Side-chain replacements in a minibinder against a Streptomyces DUF6197 family protein

The target was a DUF6197 family protein from Streptomyces.

Target sequence: MPSTHRVLRRMATVINTHGLHRGEQFAAHGPTDALDICAIAYIVAEDRPAPAVFFNDEVASFELIEASDRAMAAIRAISAALDTEPCDTNGGPDYIEHVSNWAATPPIGATEPPTTSEVIGRILRAADSIARDHTLPPHHHAA

Starting binder sequence: PSPEYYKAYQEAKKILVPVAKRRGLSLQALFQFQQSPEFEALVEQDPDEAEVDAAVAEWAAAQQ

Backbone model:
């Protein structure tokens, strides 16, 4: 089972290779295989091709991504690394909206969304933070 | 933008996101509205849920 930091590093590779989708749905048909950042978390975490719902059913896509504990662990790790907090929907934080919004929209005072390099950099910092936690597991602090 | 505007924006967005979800707006439509002059004006009014909902409905109708 891939750990969260490995999922995050693989996401950075996918984004570097294929770019990000920022339009309608989680995917669009076109000359590239670009996907929404949370769709990328799902396909990397589950090691599968993009399901058809990513192209045409946003509600089903939310449900599918949310059902993946591994995808959501990666998405929450990115959310925790952002300068804003997620909004609540349906009685809890909406991490998918938080991360997709960040990757797709300009921050307040800017005219452009973050570049793919800026997105990759934030993901890799989140991965490094989680990897540091793995080098000092809590039950090994007895010395 | 001022720290005061930034905080007012984040407070209004906390209302906007669940309203947009209940109305069935796509993520793309939500992102477009949050960047619109309509939402910017709304932020300055310290809006309640009904005011946000009405503004979303009016904006969505105008996008067709």
């Amino acid at each position: 089972m891939p750990s969260t930091h490995r999922v995050l590093r693989r996401m950075a590779t996918v984004i570097n290779t294929h770019g990000l989708h920022r339009g309608e749905q989680f995917a669009a048909h076109g000359p590239t295989d670009a996907l929404d950042i949370c769709a990328i978390a799902y396909i990397v975490a589950e090691d599968r091709p993009a399901p058809a719902v990513f192209f045409n059913d946003e509600v089903a896509s939310f449900e599918l991504i949310e059902a993946s504990d591994r995808a959501m662990a990666a998405i929450r790790a990115i959310s925790a690394a952002l300068d804003t907090e997620p909004c609540d929907t349906n009685g809890g934080p909406d991490y998918i909206e938080h991360v997709s919004n960040w990757a797709a929209t300009p921050p307040i005072g800017a005219t452009e969304p973050p570049t793919t390099s800026e997105v990759i950099g934030r993901i890799l910092r989140a991965a490094d933070s989680i990897a540091r936690d793995h080098t000092l597991p809590p039950h090994h602090h007895a010395a | 933008p001022s720290p005061e505007y930034y905080k007012a924006y984040q407070e209004a967005k906390k209302i906007l996101v669940p309203v947009a979800k209940r109305r069935g707006l796509s993520l793309q439509a939500l992102f477009q509205f949050q960047q619109s002059p309509e939402f910017e004006a709304l932020v300055e009014q310290d809006p309640d849920e009904a005011e946000v909902d009405a503004a979303v409905a009016e904006w969505a109708a105008a996008q067709q």

All structures described here, and every gain, loss or lack of change in binding, were computed rather than measured.

The first variant carried Leu27Asp, in helix 2 of the binder. The leucine had rested against target residues Glu58, Phe62 and Glu97, with a backbone hydrogen bond to Glu58. Predicted binding was greatly reduced, and the starting design remained the parent. The variant could not be placed reliably on the target, probably because a hydrophobic contact had been traded for a negative charge between two glutamates.

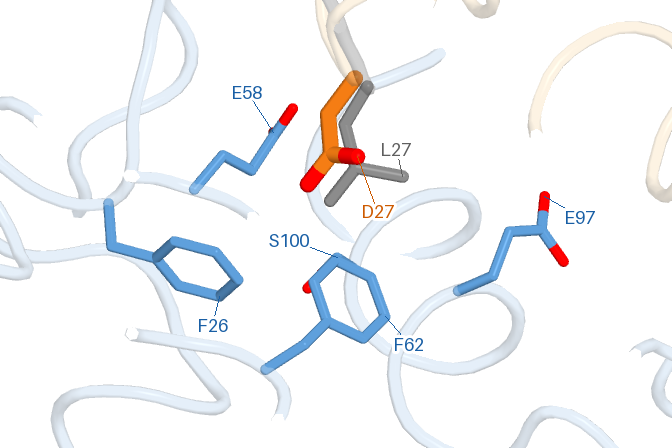
Leu27Asp overlaid on the parent's pose, with the old side chain in gray, the new one in orange and target residues Phe26, Glu58, Phe62, Glu97 and Ser100 in blue. Each close-up shows one of several predicted models, with close polar atoms joined by dashes; some don't hold up in repeat predictions, and the text doesn't count them.

Ala29Glu changed a helix 2 residue that only grazed the target's Glu24. Predicted binding was essentially unchanged, and the parent was kept. The glutamate found no stable partner, and the hydrogen bond from binder Ser26 to target Glu24 disappeared, suggesting that this bond was not essential.

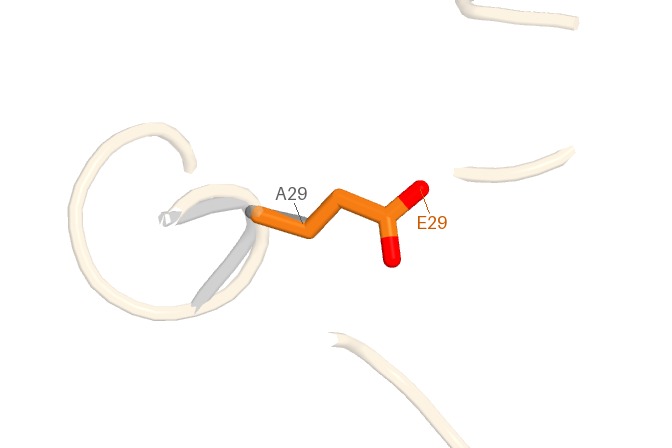
Ala29Glu, with no target residue close enough to be drawn.

In helix 1, Val17Phe replaced a valine that sat against the target's Cys87 and Glu97. This variant underperformed the parent by a wide margin in silico. No dependable model of the complex emerged, and a likely explanation is that the aromatic ring was too large for the space the valine had filled.

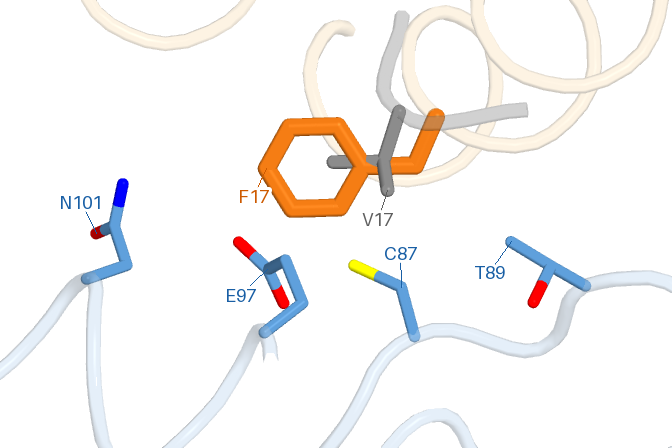
Val17Phe beside target residues Cys87, Thr89, Glu97 and Asn101.

Gln34Arg exchanged a helix 2 glutamine that was hydrogen-bonded to the target's Asn101. The predicted effect was strongly negative, and the binder's position on the target became uncertain. Arginine is longer than glutamine and its side chain can only donate hydrogen bonds, so it may have been unable to reproduce the pairing of the two amides.

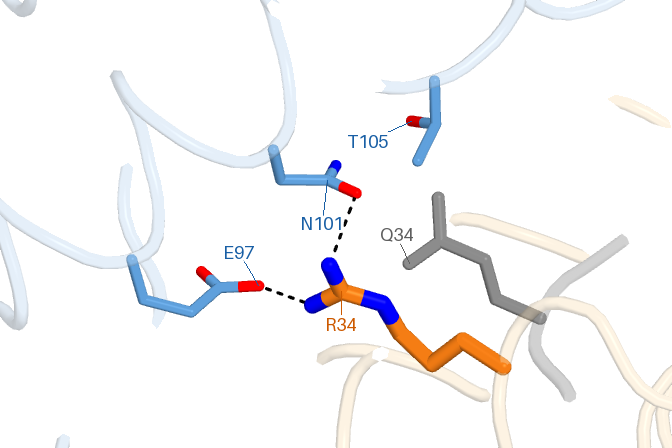
Gln34Arg with target residues Glu97, Asn101 and Thr105.

Phe31Asp removed a ring in helix 2 that lay across the target's Ser100, Asn101, Ala104 and Thr105. Predicted binding was sharply reduced, with no well-defined arrangement of the two chains. Partly burying a carboxylate against this uncharged patch, not far from target Glu97, was presumably costly.

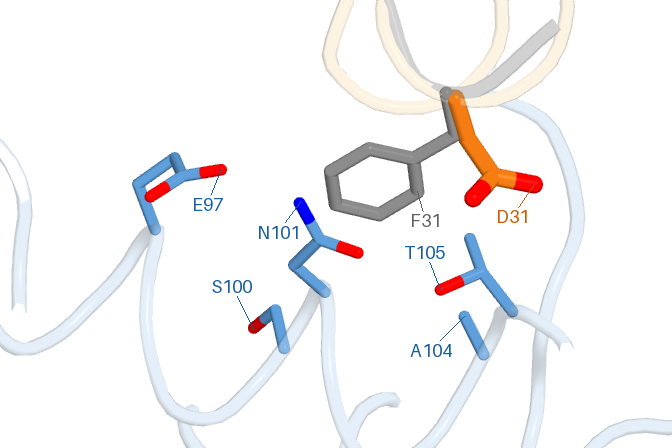
Phe31Asp overlaid on the parent's pose, with target residues Glu97, Ser100, Asn101, Ala104 and Thr105.

Phe31Met replaced the same ring on the same target patch. This variant outperformed the starting design in silico and became the parent. Methionine kept the contacts with target Asn101, Ala104 and Thr105 but not Ser100. Elsewhere, binder Lys21 lost its hydrogen bond to target Thr89, and binder Leu27 no longer packed against target Glu58 and Phe62. These losses do not explain the gain, although a slimmer, flexible side chain may have suited this rather polar surface.

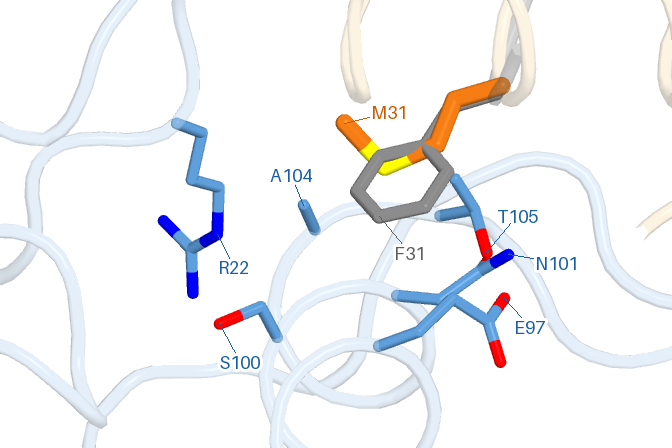
Phe31Met among target residues Arg22, Glu97, Ser100, Asn101, Ala104 and Thr105.

Lys13Arg altered a helix 1 lysine that touched the target's Cys87 and formed a salt bridge with its Glu97. Predicted binding was improved, and Arg13 was carried forward with Met31. Arginine preserved both interactions, while binder Leu27 regained its packing against target Glu58 and Phe62. The broad guanidinium group may have engaged the carboxylate with better geometry, helping the binder to settle.

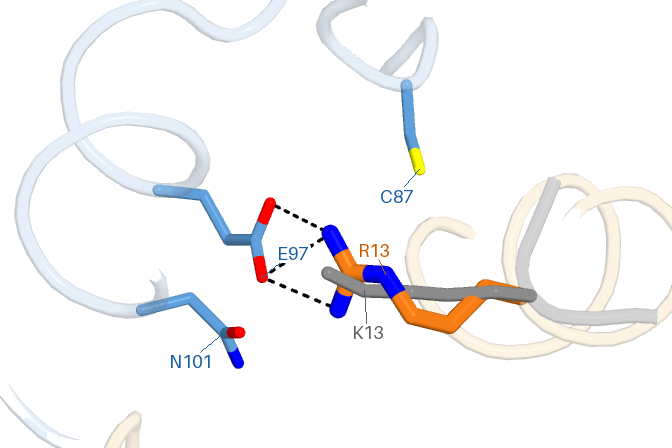
Lys13Arg with target residues Cys87, Glu97 and Asn101.

Leu30Arg replaced a helix 2 leucine that leaned on the target's Glu97. The predicted effect was about neutral, so leucine stayed. The arginine kept that contact and added a salt bridge to Glu97 and a hydrogen bond to target Asn101. However, packing was lost between binder Lys21 and target Phe62, and between binder Leu27 and target Glu58 and Phe62. The new polar bonds seem to have been offset by a looser fit nearby.

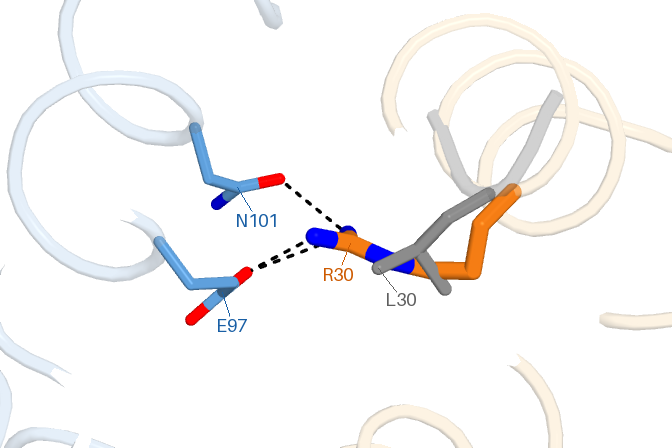
Leu30Arg next to target residues Glu97 and Asn101.

Met31Gln exchanged the methionine lying against the target's Asn101, Ala104 and Thr105. The variant performed about as well as the parent in silico and was not adopted. Glutamine touched Asn101 and Thr105 but not Ala104, which suggested that the site could accept an uncharged polar side chain as readily as a hydrophobic one.

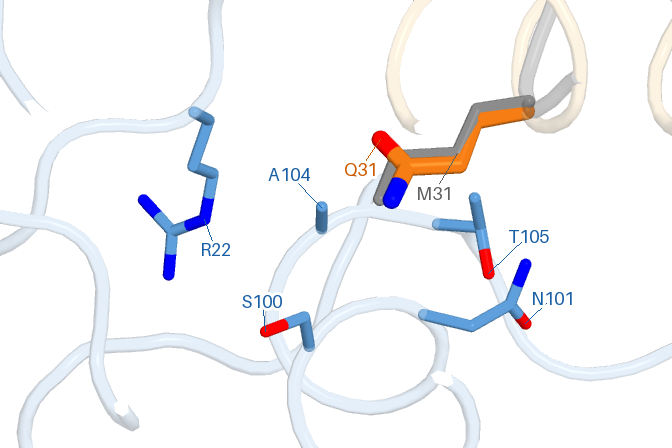
Met31Gln with target residues Arg22, Ser100, Asn101, Ala104 and Thr105.

Pro18His changed a helix 1 proline that rested on the target's Thr89. A large reduction in predicted binding followed. Histidine made only glancing contact with target Asp88 and Thr89. Binder Lys21 lost both its salt bridge to target Asp94 and its contact with target Phe62, and binder Leu27 lost its packing against target Glu58. The compact proline probably let the helix sit close to this target loop and kept its neighbors within reach of their partners.

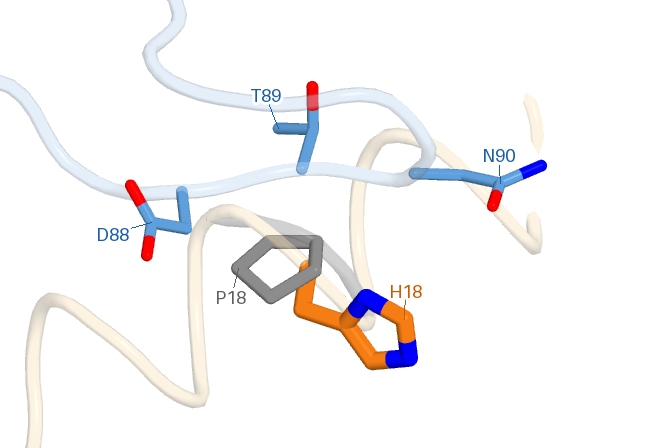
Pro18His beside target residues Asp88, Thr89 and Asn90.

Arg13Gln replaced the arginine that contacted the target's Cys87 and paired with its Glu97. The predicted effect was heavily negative, and no trustworthy binding geometry was obtained. Glutamine is shorter and neutral, so loss of the salt bridge was the likely cause.

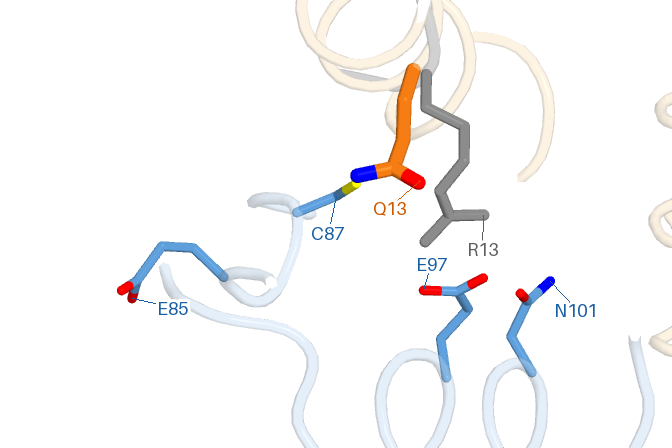
Arg13Gln overlaid on the parent's pose, with target residues Glu85, Cys87, Glu97 and Asn101.

Arg13Tyr put an aromatic side chain in place of the same arginine, against target Cys87 and Glu97. In silico the variant greatly underperformed the parent, and its placement on the target was unresolved. As with glutamine, the result pointed to a need for positive charge that bulk and a hydroxyl group could not meet.

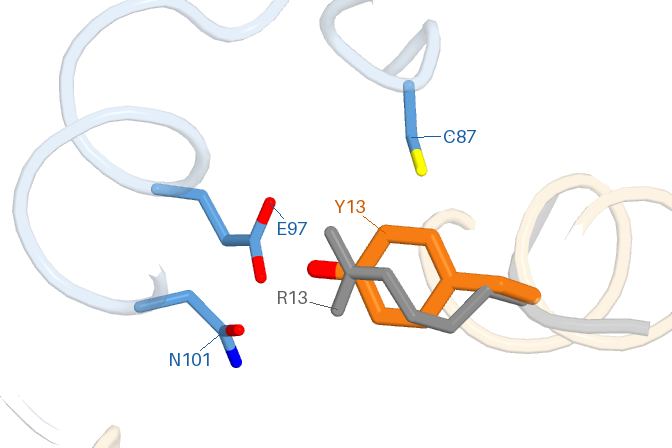
Arg13Tyr overlaid on the parent's pose, with target residues Cys87, Glu97 and Asn101.

Met31Ser shortened the side chain that covered the target's Asn101, Ala104 and Thr105. The predicted effect was positive, and the variant, carrying Arg13 and Ser31, became the parent. Serine formed a hydrogen bond to target Thr105. Hydrogen bonds also appeared from binder Arg13 to target Asn101 and from binder Lys21 to target Thr89, although that lysine lost its contact with target Phe62. A small hydroxyl-bearing residue may have matched the polar patch while allowing helix 1 to seat better.

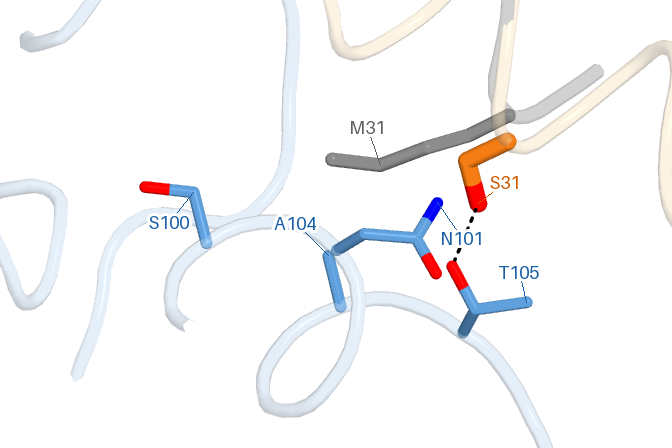
Met31Ser with target residues Ser100, Asn101, Ala104 and Thr105.

Leu25Asp lay in the loop between binder helices 1 and 2, where the leucine only brushed the target's Glu58. Predicted binding was reduced, and the parent was retained. Aspartate made no lasting contact with the target, so the contacts explain little. Repulsion from Glu58 or a less stable binder loop could have been responsible.

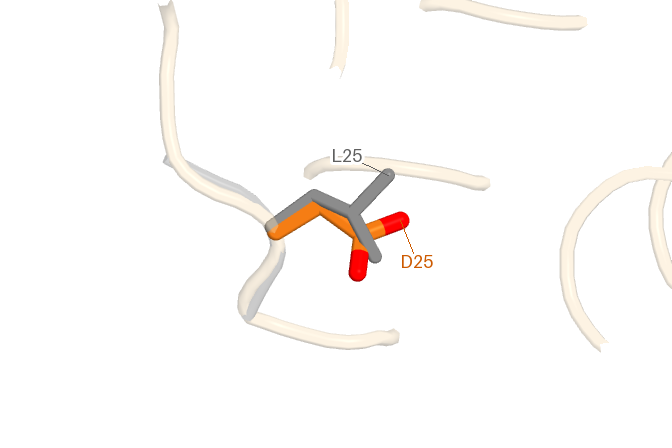
Leu25Asp, with no target residue near enough to be shown.

Arg13Tyr was then made in the Ser31 parent, where the arginine hydrogen-bonded to target Asn101 as well as touching Cys87 and forming the salt bridge with Glu97. The variant underperformed in silico, though by less than the same replacement had against the Met31 parent. Tyrosine lay against Cys87 and hydrogen-bonded to both Glu97 and Asn101. It thus kept the same target partners without the salt bridge, again suggesting that the charge mattered.

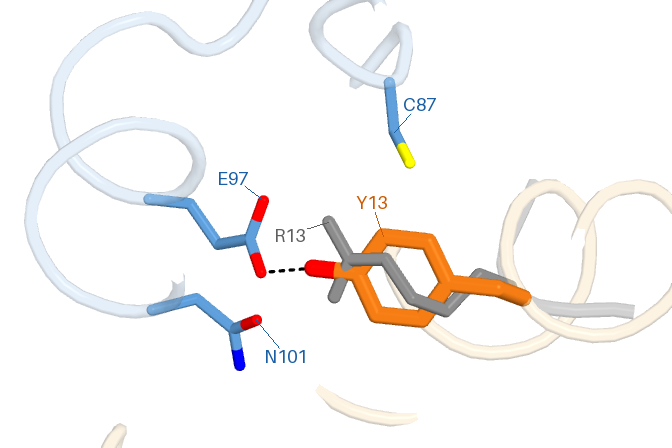
Arg13Tyr beside target residues Cys87, Glu97 and Asn101.

Gln28Ser trimmed a helix 2 glutamine that lay along the target's Gly23 and Glu24. Predicted binding showed little change, and the replacement was not kept. Serine still reached Glu24 but not Gly23, so the latter contact probably contributed little.

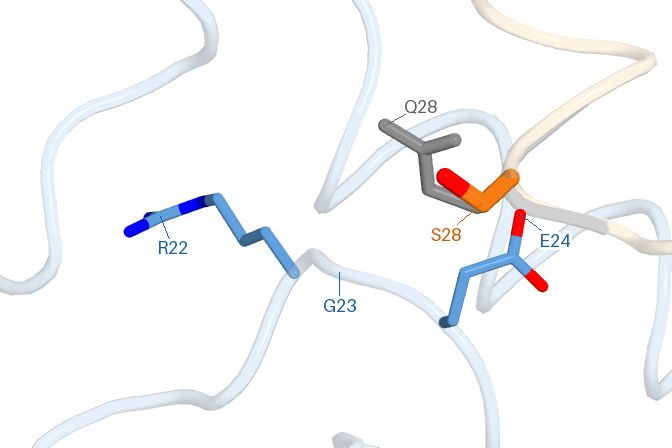
Gln28Ser with target residues Arg22, Gly23 and Glu24.

The best design overall was Lys13Arg + Phe31Ser, with position 31 reached by way of methionine. It far outperformed the starting design in silico, and its interface was predicted with confidence.

Final binder sequence: PSPEYYKAYQEARKILVPVAKRRGLSLQALSQFQQSPEFEALVEQDPDEAEVDAAVAEWAAAQQ

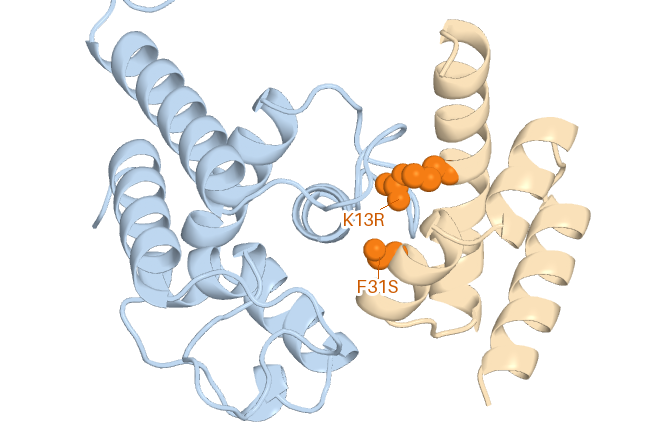
The whole final complex, with the target in pale blue, the binder in pale orange and the side chains from Lys13Arg + Phe31Ser as orange spheres.

Taken together, the predictions favored a binder that met the target's acidic residues with positive charges from helix 1 and packed closely beside them. Binder position 13 did best as arginine, which joined target Cys87, Glu97 and Asn101. Lysine served less well there, and neutral glutamine and tyrosine were disfavored. The compact binder residues Val17 and Pro18 suited the target surface around Cys87 and Thr89. Binder Lys21 paired with target Asp94, and the binder's N-terminal tyrosines lay against target Ile108, but these positions were never varied.

In helix 2, the predictions favored hydrophobic Leu27 against target Phe26, Glu58, Phe62 and Glu97, and the amide of binder Gln34 opposite target Asn101. Binder position 31 called for an uncharged side chain, best of all a serine bonded to target Thr105. Positions 28, 29 and 30 each tolerated the one replacement tried, without benefit even where new polar bonds formed. The changes to avoid, according to the models, were aspartate at binder positions 25, 27 or 31, aromatic side chains at 17 or 18, arginine at 34, and loss of the positive charge at 13.